The starting design is a 121-residue nanobody that finds no reliable position when modelled against its target, the glycine cleavage system H protein of Aromatoleum aromaticum.

Target sequence: MSNVPAELKYTKSHEWIRVEADGSLTIGVTDHAQEALGDVVFLELPEAGRQLAAGEACAVIESVKAASDIYAPVDGEVIASNQDAVDAPESVNADAYAAWLFKLKPANAGDVAALLDAQGYQAEIANA

Starting nanobody: DVQLVESGGGLVQPGGSLRLSCAASGFTFSDYPLGWFRQAPGKEREFIGTITSRVGRAWYAVSEKGRFTISRDNSKNTLYLQMNSLRPEDTAVYYCARKSRGIFADDFDYWGQGTLVTVSS

Co-folded model of the target and the binder:
Amino acid sequence: MSNVPAELKYTKSHEWIRVEADGSLTIGVTDHAQEALGDVVFLELPEAGRQLAAGEACAVIESVKAASDIYAPVDGEVIASNQDAVDAPESVNADAYAAWLFKLKPANAGDVAALLDAQGYQAEIANA
Amino acid sequence: DVQLVESGGGLVQPGGSLRLSCAASGFTFSDYPLGWFRQAPGKEREFIGTITSRVGRAWYAVSEKGRFTISRDNSKNTLYLQMNSLRPEDTAVYYCARKSRGIFADDFDYWGQGTLVTVSS
């Protein structure tokens, strides 16, 4: 059973989002996603300063089983990417919620309200 | 309308090479992963590989020992399959397909009509 922390927001494409106190967003892939992917071997993350549209493919995660895109959850600007995760991609398997991938400054702070809460995401993965 | 059109097929001798193209329209090409399949006469459709959307990282389900290479040019909305050291068993109709978005998605939602490759001595 995948861990789904109650305080995070989620997407249907299996990203998790933490809303930080300053309004910035921290994004990673869910525990469900890392289980489905298997051993993660490669990450490519967006550069700081890049402008993203909601739903835009902005990163790549590759495992022994597949290579997949990661999508921007809202419109925003990349403010950081996690080089430690790039250097040690297996950290995603060890703890998907500690292994953040990139951070956004959202274009509109209210856009996060449309994202799934933990219950909505649990329903999404149960119905899949 | 989403369209995928394969080209570049034809008759080639064993040991030869071909590059197949898949021209895409009707969607934001750079936002979607894509894949190549083939179907030999009398056989089920076989998955060759996929490529991610923006950076173009390819993943291959069939070991071809480097004979096949998938690439894309997002500025031209075109997916490619480079096939080298062709063998008679590579004779098939080759299809490109658009992969559903999402980390866990493995469905392909739109397909081309295919291009025939015949490898014959």

Every structure and binding outcome here comes from a computed prediction, not a measurement. Numbering runs sequentially along each chain rather than by an antibody scheme. Residues belong to the binder unless marked as the target's, and each mutant is made from and compared with the incumbent, the best design so far.

What impact does W59N have on binding strength?

Prediction: Binding strength is about the same, and the starting design remains the incumbent. The nanobody has no dependable pose with either tryptophan or asparagine at this CDR2 position, so there are no contacts to interpret.

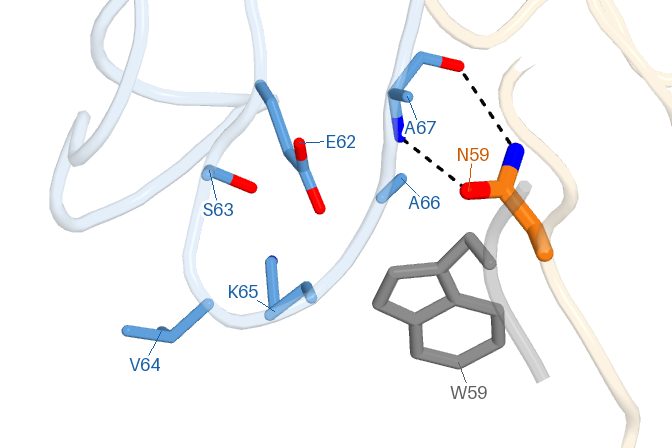
W59N beside target residues E62 to A67, with the old side chain gray, the new one orange and the target's residues blue. Only one of the repeated predictions is pictured each time, with dashes for its possible hydrogen bonds; the description keeps to bonds found in a majority of the models.

Does F104V improve affinity for the target?

Prediction: Yes, modelled affinity improves, and the substitution is kept. The previously unplaced nanobody now settles onto the target, with V104 in CDR3 against target H14 and the target's helical H32 and A36. A compact hydrophobic side chain may fit this patch more easily than a phenyl ring.

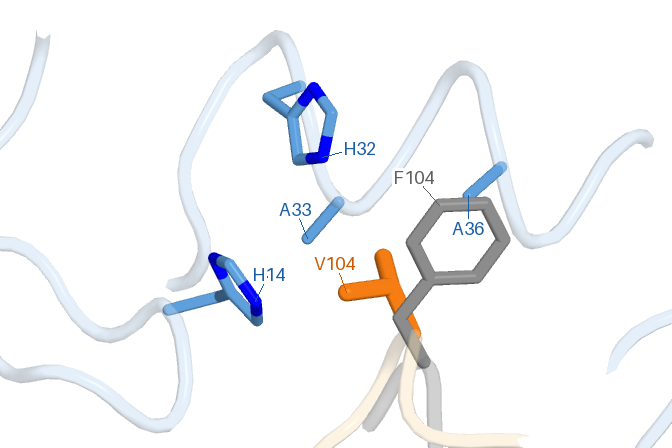
F104V with target H14, H32, A33 and A36.

Does D31N/P33V/S53G/V55I bind better or worse than the incumbent?

Prediction: Better, and all four substitutions carry forward. In CDR1, D31 only grazes the target, whereas N31 rests against target E56 and hydrogen-bonds with target A57 and Y71. Removing a negative charge beside a glutamate plausibly helps. V33, like the proline, makes little contact.

In CDR2, G53 gives up the serine's side-chain hydrogen bond to target D69 but keeps the backbone one, and I55 extends the valine's contact with target V60 to target E44 and A59. Elsewhere, I103 gains a backbone hydrogen bond with target S13, V104 reaches target A33, and T52 leaves target D69. No single substitution can take the credit.

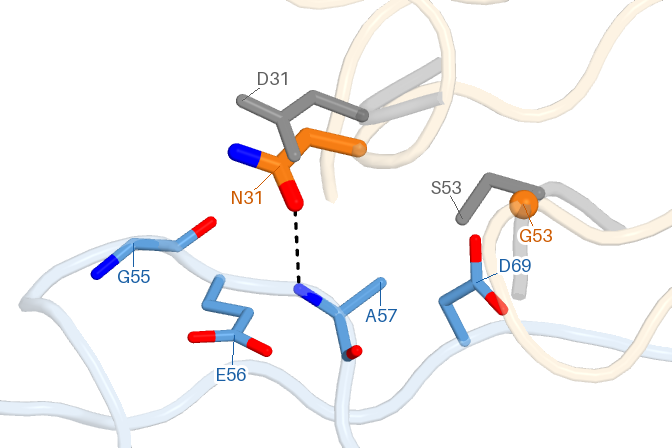
D31N and S53G with target G55, E56, A57 and D69.

How does T52I/G53T/R54N/R101E affect binding strength?

Prediction: Computed binding strength falls sharply, and the incumbent stays. The mutant cannot be placed reliably. In the incumbent's CDR2, T52 nestles against target V60, A67 and S68, G53 bonds to target D69, and R54 forms a salt bridge with target E56. R101 in CDR3 engages target G55 and Y71. Losing positive charge near an acidic surface could hurt, as could crowding at positions 52 and 53.

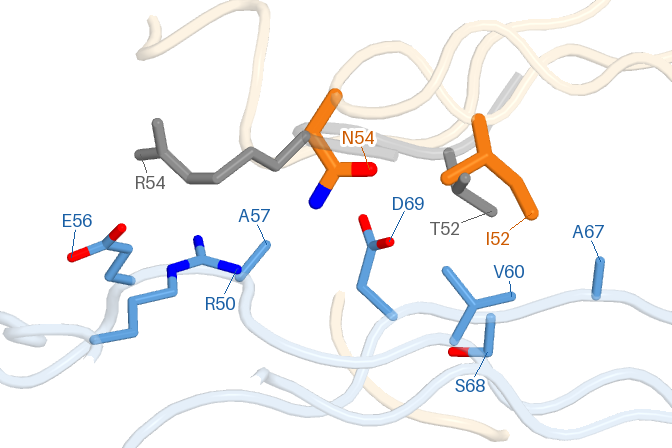
T52I and R54N with target R50, E56, V60, A67 and S68.

Can T52H alone raise affinity?

Prediction: No, expected affinity drops steeply, so threonine stays. Its contacts with target V60, A67 and S68 give way to an uncertain pose for the whole nanobody. The histidine ring is probably too large for the space against these target strands.

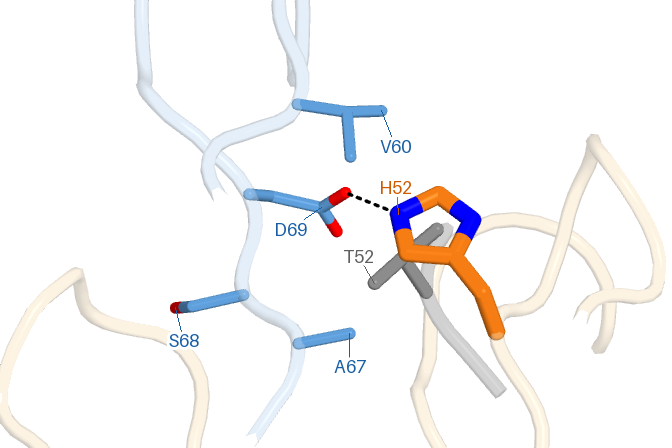
T52H with target V60, A67, S68 and D69.

Does G102H leave the nanobody binding better or worse than the incumbent?

Prediction: Worse, and glycine is retained. G102 in CDR3 only brushes target S13, H14 and Y71. Histidine makes contact with target K12, but neighbouring I103 loses its backbone bond with target S13 and its packing against target V29. Glycine seems to let the loop seat I103 closely.

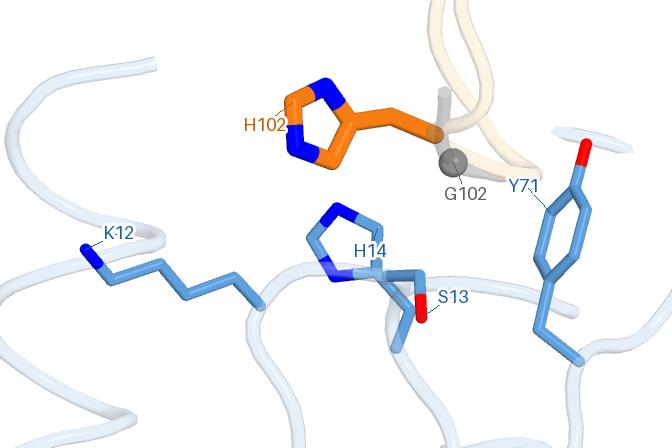
G102H with target K12, S13, H14 and Y71.

What does A58P do to binding strength?

Prediction: Modelled binding strength increases, and this mutant becomes the incumbent. Neither residue at this CDR2 position touches the target consistently. Adjacent W59 gains contact with target A67, while N31 loses its bond to target Y71 and R54 its packing against target A57. Proline may stiffen the backbone in a useful shape, though the contacts alone do not explain the gain.

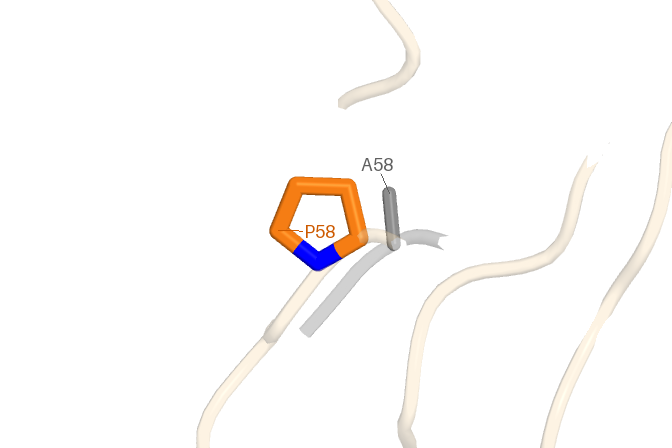
A58P, with no target residue near enough to be drawn.

Is affinity improved by T52H/I103Y?

Prediction: No, computed affinity is far lower, and neither substitution is kept. No trustworthy pose remains. In the incumbent, T52 meets the target's strands, while I103 in CDR3 lies among target H14, V29, A33 and L37, its backbone bonded to target S13 and S68. Tyrosine might overfill this largely hydrophobic site, but T52H alone unseats an earlier incumbent from the target, so the effect of I103Y is unknown.

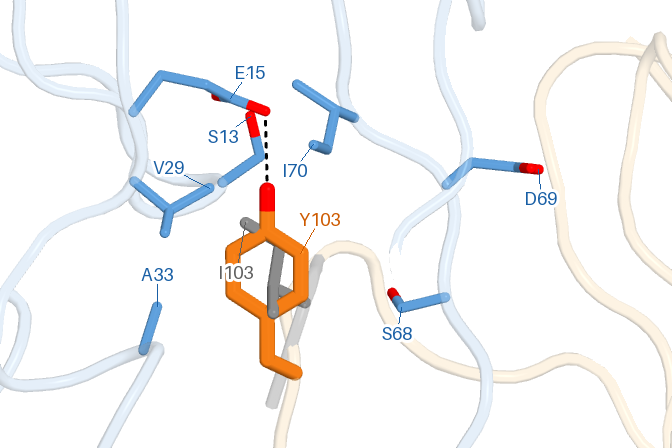
I103Y with target S13, E15, V29, A33, S68 and I70.

Is Y32R/R54N/R57L/K99Y a better or worse binder than the incumbent?

Prediction: Far worse, and it is set aside. The model no longer settles on a pose. The substitutions remove the CDR2 salt bridges from R54 to target E56 and from R57 to target E62, which may account for part of the loss. Y32 in CDR1 and K99 in CDR3 touch the target only lightly, but their replacement could matter too.

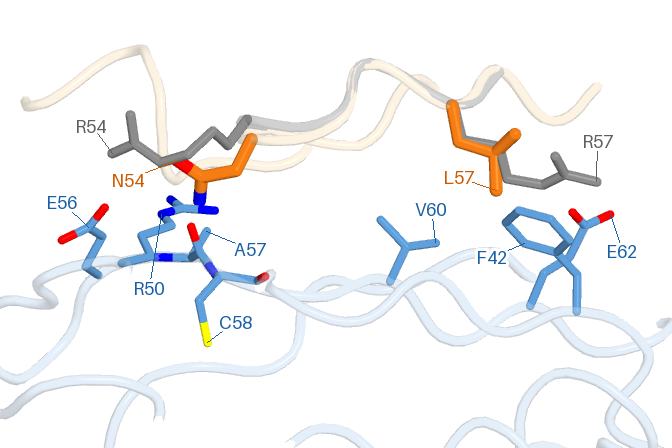
R54N and R57L, laid onto the earlier design's pose, with target F42, R50, E56, V60 and E62.

What is the impact of V33K/W59D on binding strength?

Prediction: Expected binding strength decreases greatly, leaving the incumbent in place. W59 spreads across target E62, K65, A66 and A67; aspartate gives up that broad surface and puts a negative charge near target E62, a likely penalty. D59 and K33, which replaces a valine with little contact, both hydrogen-bond to the backbone of target A67. N31 and R54 also gain contacts, but T52 loses target V60 and I103 loses target S13 and H14. The new polar bonds apparently cannot compensate.

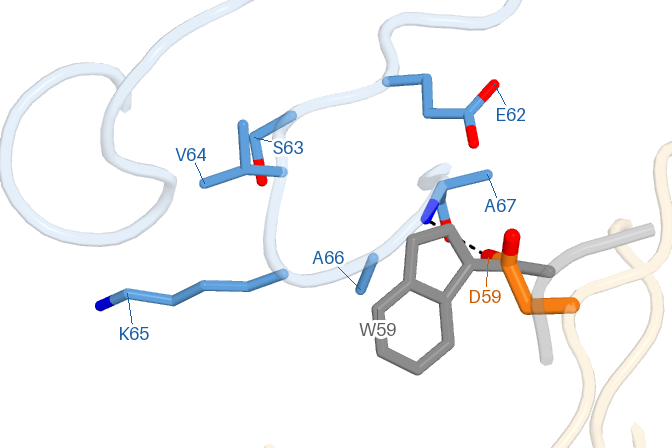
W59D with target residues E62 to A67.

Does N31D/V33A/P58A/V104L increase affinity?

Prediction: No, modelled affinity drops, and the mutant is discarded. V104 meets target H14, A33 and A36, while leucine keeps only the last. Contacts at positions 31 and 33 are unchanged, position 58 still has none, and T52 regains target D69. Poorer fit at 104, the restored negative charge and the loss of the helpful proline are all possible causes.

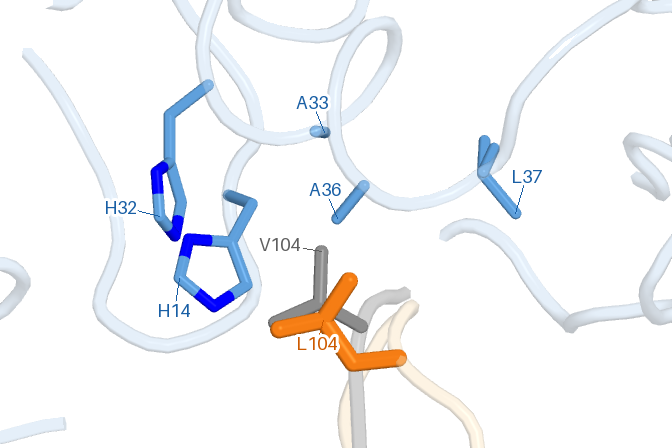
V104L with target H14, H32, A33, A36 and L37.

With Y32F/R57K, does the nanobody hold the target better or worse than the incumbent does?

Prediction: Worse, so both original residues stay. F32 skims target D69 as tyrosine does, and K57 preserves the arginine's packing against target F42 and V60 and its salt bridge with target E62. N31 even recovers its bond to target Y71. These contacts do not explain the decline.

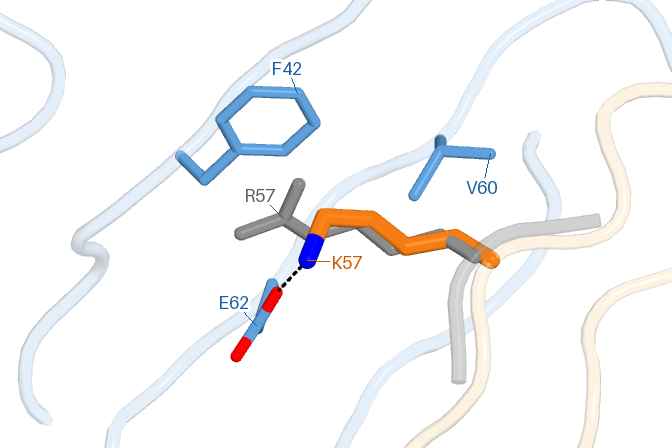
R57K with target F42, V60 and E62.

How does binding strength respond to Y32G?

Prediction: Computed binding strength falls a long way, and tyrosine is retained. Only a glancing contact with target D69 disappears at position 32 itself. Farther off, I103 loses its hold on target S13 and H14, although N31 and K99 gain hydrogen bonds. The tyrosine may support the arrangement of the binding loops in a way that flexible glycine cannot.

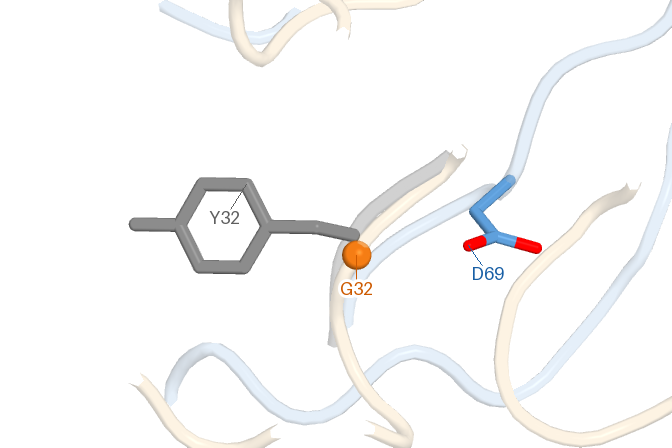
Y32G with target D69.

Would N31D/V33I/G53S/V104L improve affinity?

Prediction: No, expected affinity drops substantially, and the incumbent stands. I33 makes firmer contact than valine, against target S68 and D69; S53 adds a hydrogen bond to target D69; and L104 adds target L37 to the valine's partners. D31, however, loses the asparagine's packing against target E56 and its bond to target A57. Charge repulsion there could contribute, but the contacts hardly account for so large a loss.

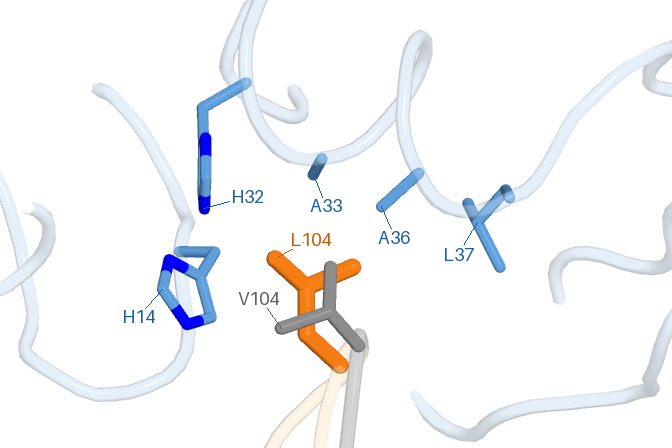
V104L beside target H14, H32, A33, A36 and L37.

Compared with the incumbent, does R57G/W59V bind better or worse?

Prediction: Much worse, and it is not carried forward. G57 loses the salt bridge with target E62 and the packing against target F42 and V60. V59 still meets target E62 and A67 but no longer covers target K65 and A66. N31, T52 and I55 also shed contacts. Shrinking both side chains appears to loosen this side of the interface.

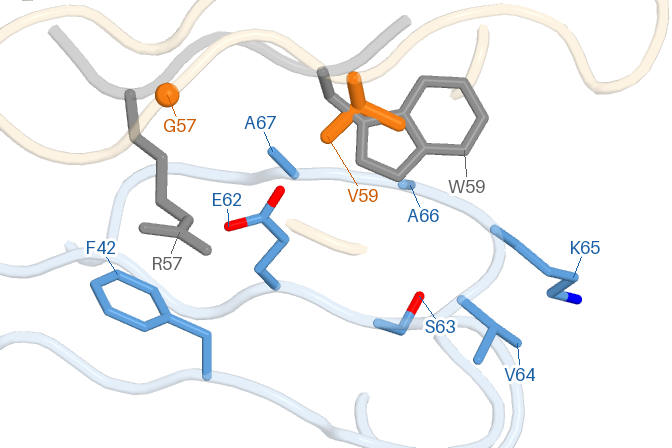
R57G and W59V with target F42 and E62 to A67.

What effect does G56A/K99R have on binding strength?

Prediction: Modelled binding strength increases, and both substitutions are kept. Where K99 in CDR3 only grazes target A67 and S68, arginine hydrogen-bonds to the backbone of the former and to the latter. N31 regains its bond to target Y71, and I103 adds contact with target E15. Arginine's longer reach is a plausible explanation, but A56, which like glycine has no consistent contact, could help by shaping CDR2.

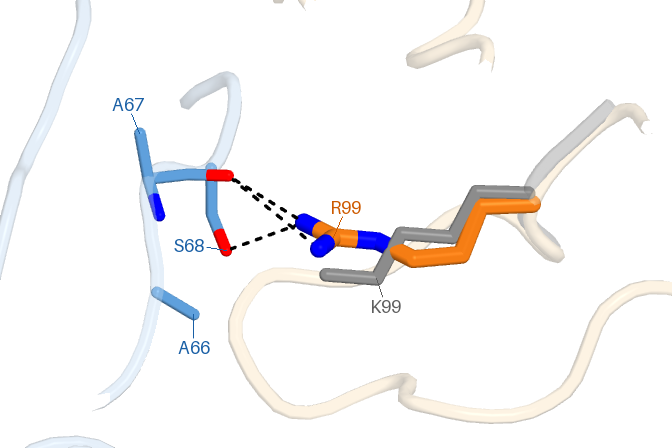
K99R with target A66, A67 and S68.

The best design overall carries D31N/P33V/S53G/V55I/G56A/A58P/K99R/F104V. It has a confidently modelled interface and is predicted to bind far better than the start.

Its sequence: DVQLVESGGGLVQPGGSLRLSCAASGFTFSNYVLGWFRQAPGKEREFIGTITGRIARPWYAVSEKGRFTISRDNSKNTLYLQMNSLRPEDTAVYYCARRSRGIVADDFDYWGQGTLVTVSS

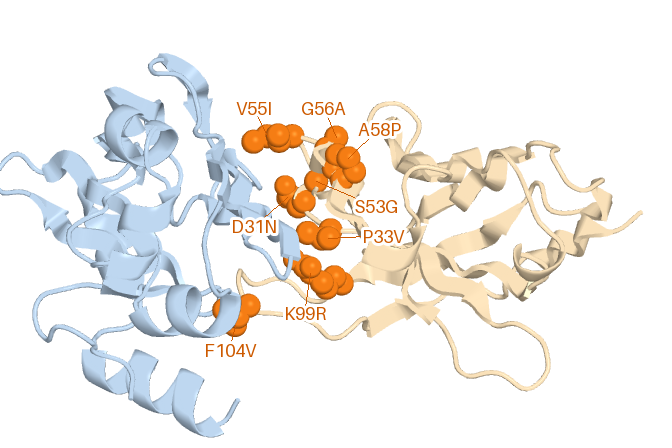
The whole final complex, with the target pale blue, the binder pale orange and side chains that differ from the start as orange spheres.

What does this target want from a binder?

The predictions favor aliphatic side chains in CDR3: I103 among target H14, V29, A33, L37 and I70, its backbone bonded to target S13, and a compact V104 against the target's helix. Along the target's strands, they favor a small T52, a backbone bond from G53 to target D69, a hydrophobic I55 by target V60 and a broad W59 over target E62 and V64 to A67, with proline at 58. The preferred polar partners are a neutral N31 beside target E56, R57 paired with target E62, and R99 and R101 bonding to the target's backbone. Several of these preferences rest on combined substitutions and remain tentative.

The clearest things to avoid are histidine at 52 or 102, phenylalanine at 104 and glycine at 32. Mutants that bring aspartate near target E56 or E62, or that replace R57, also fare worse in the predictions, though always alongside other changes. Extra contacts do not guarantee a predicted gain, and residues that scarcely meet the target, such as Y32 and G102, can still be worth preserving.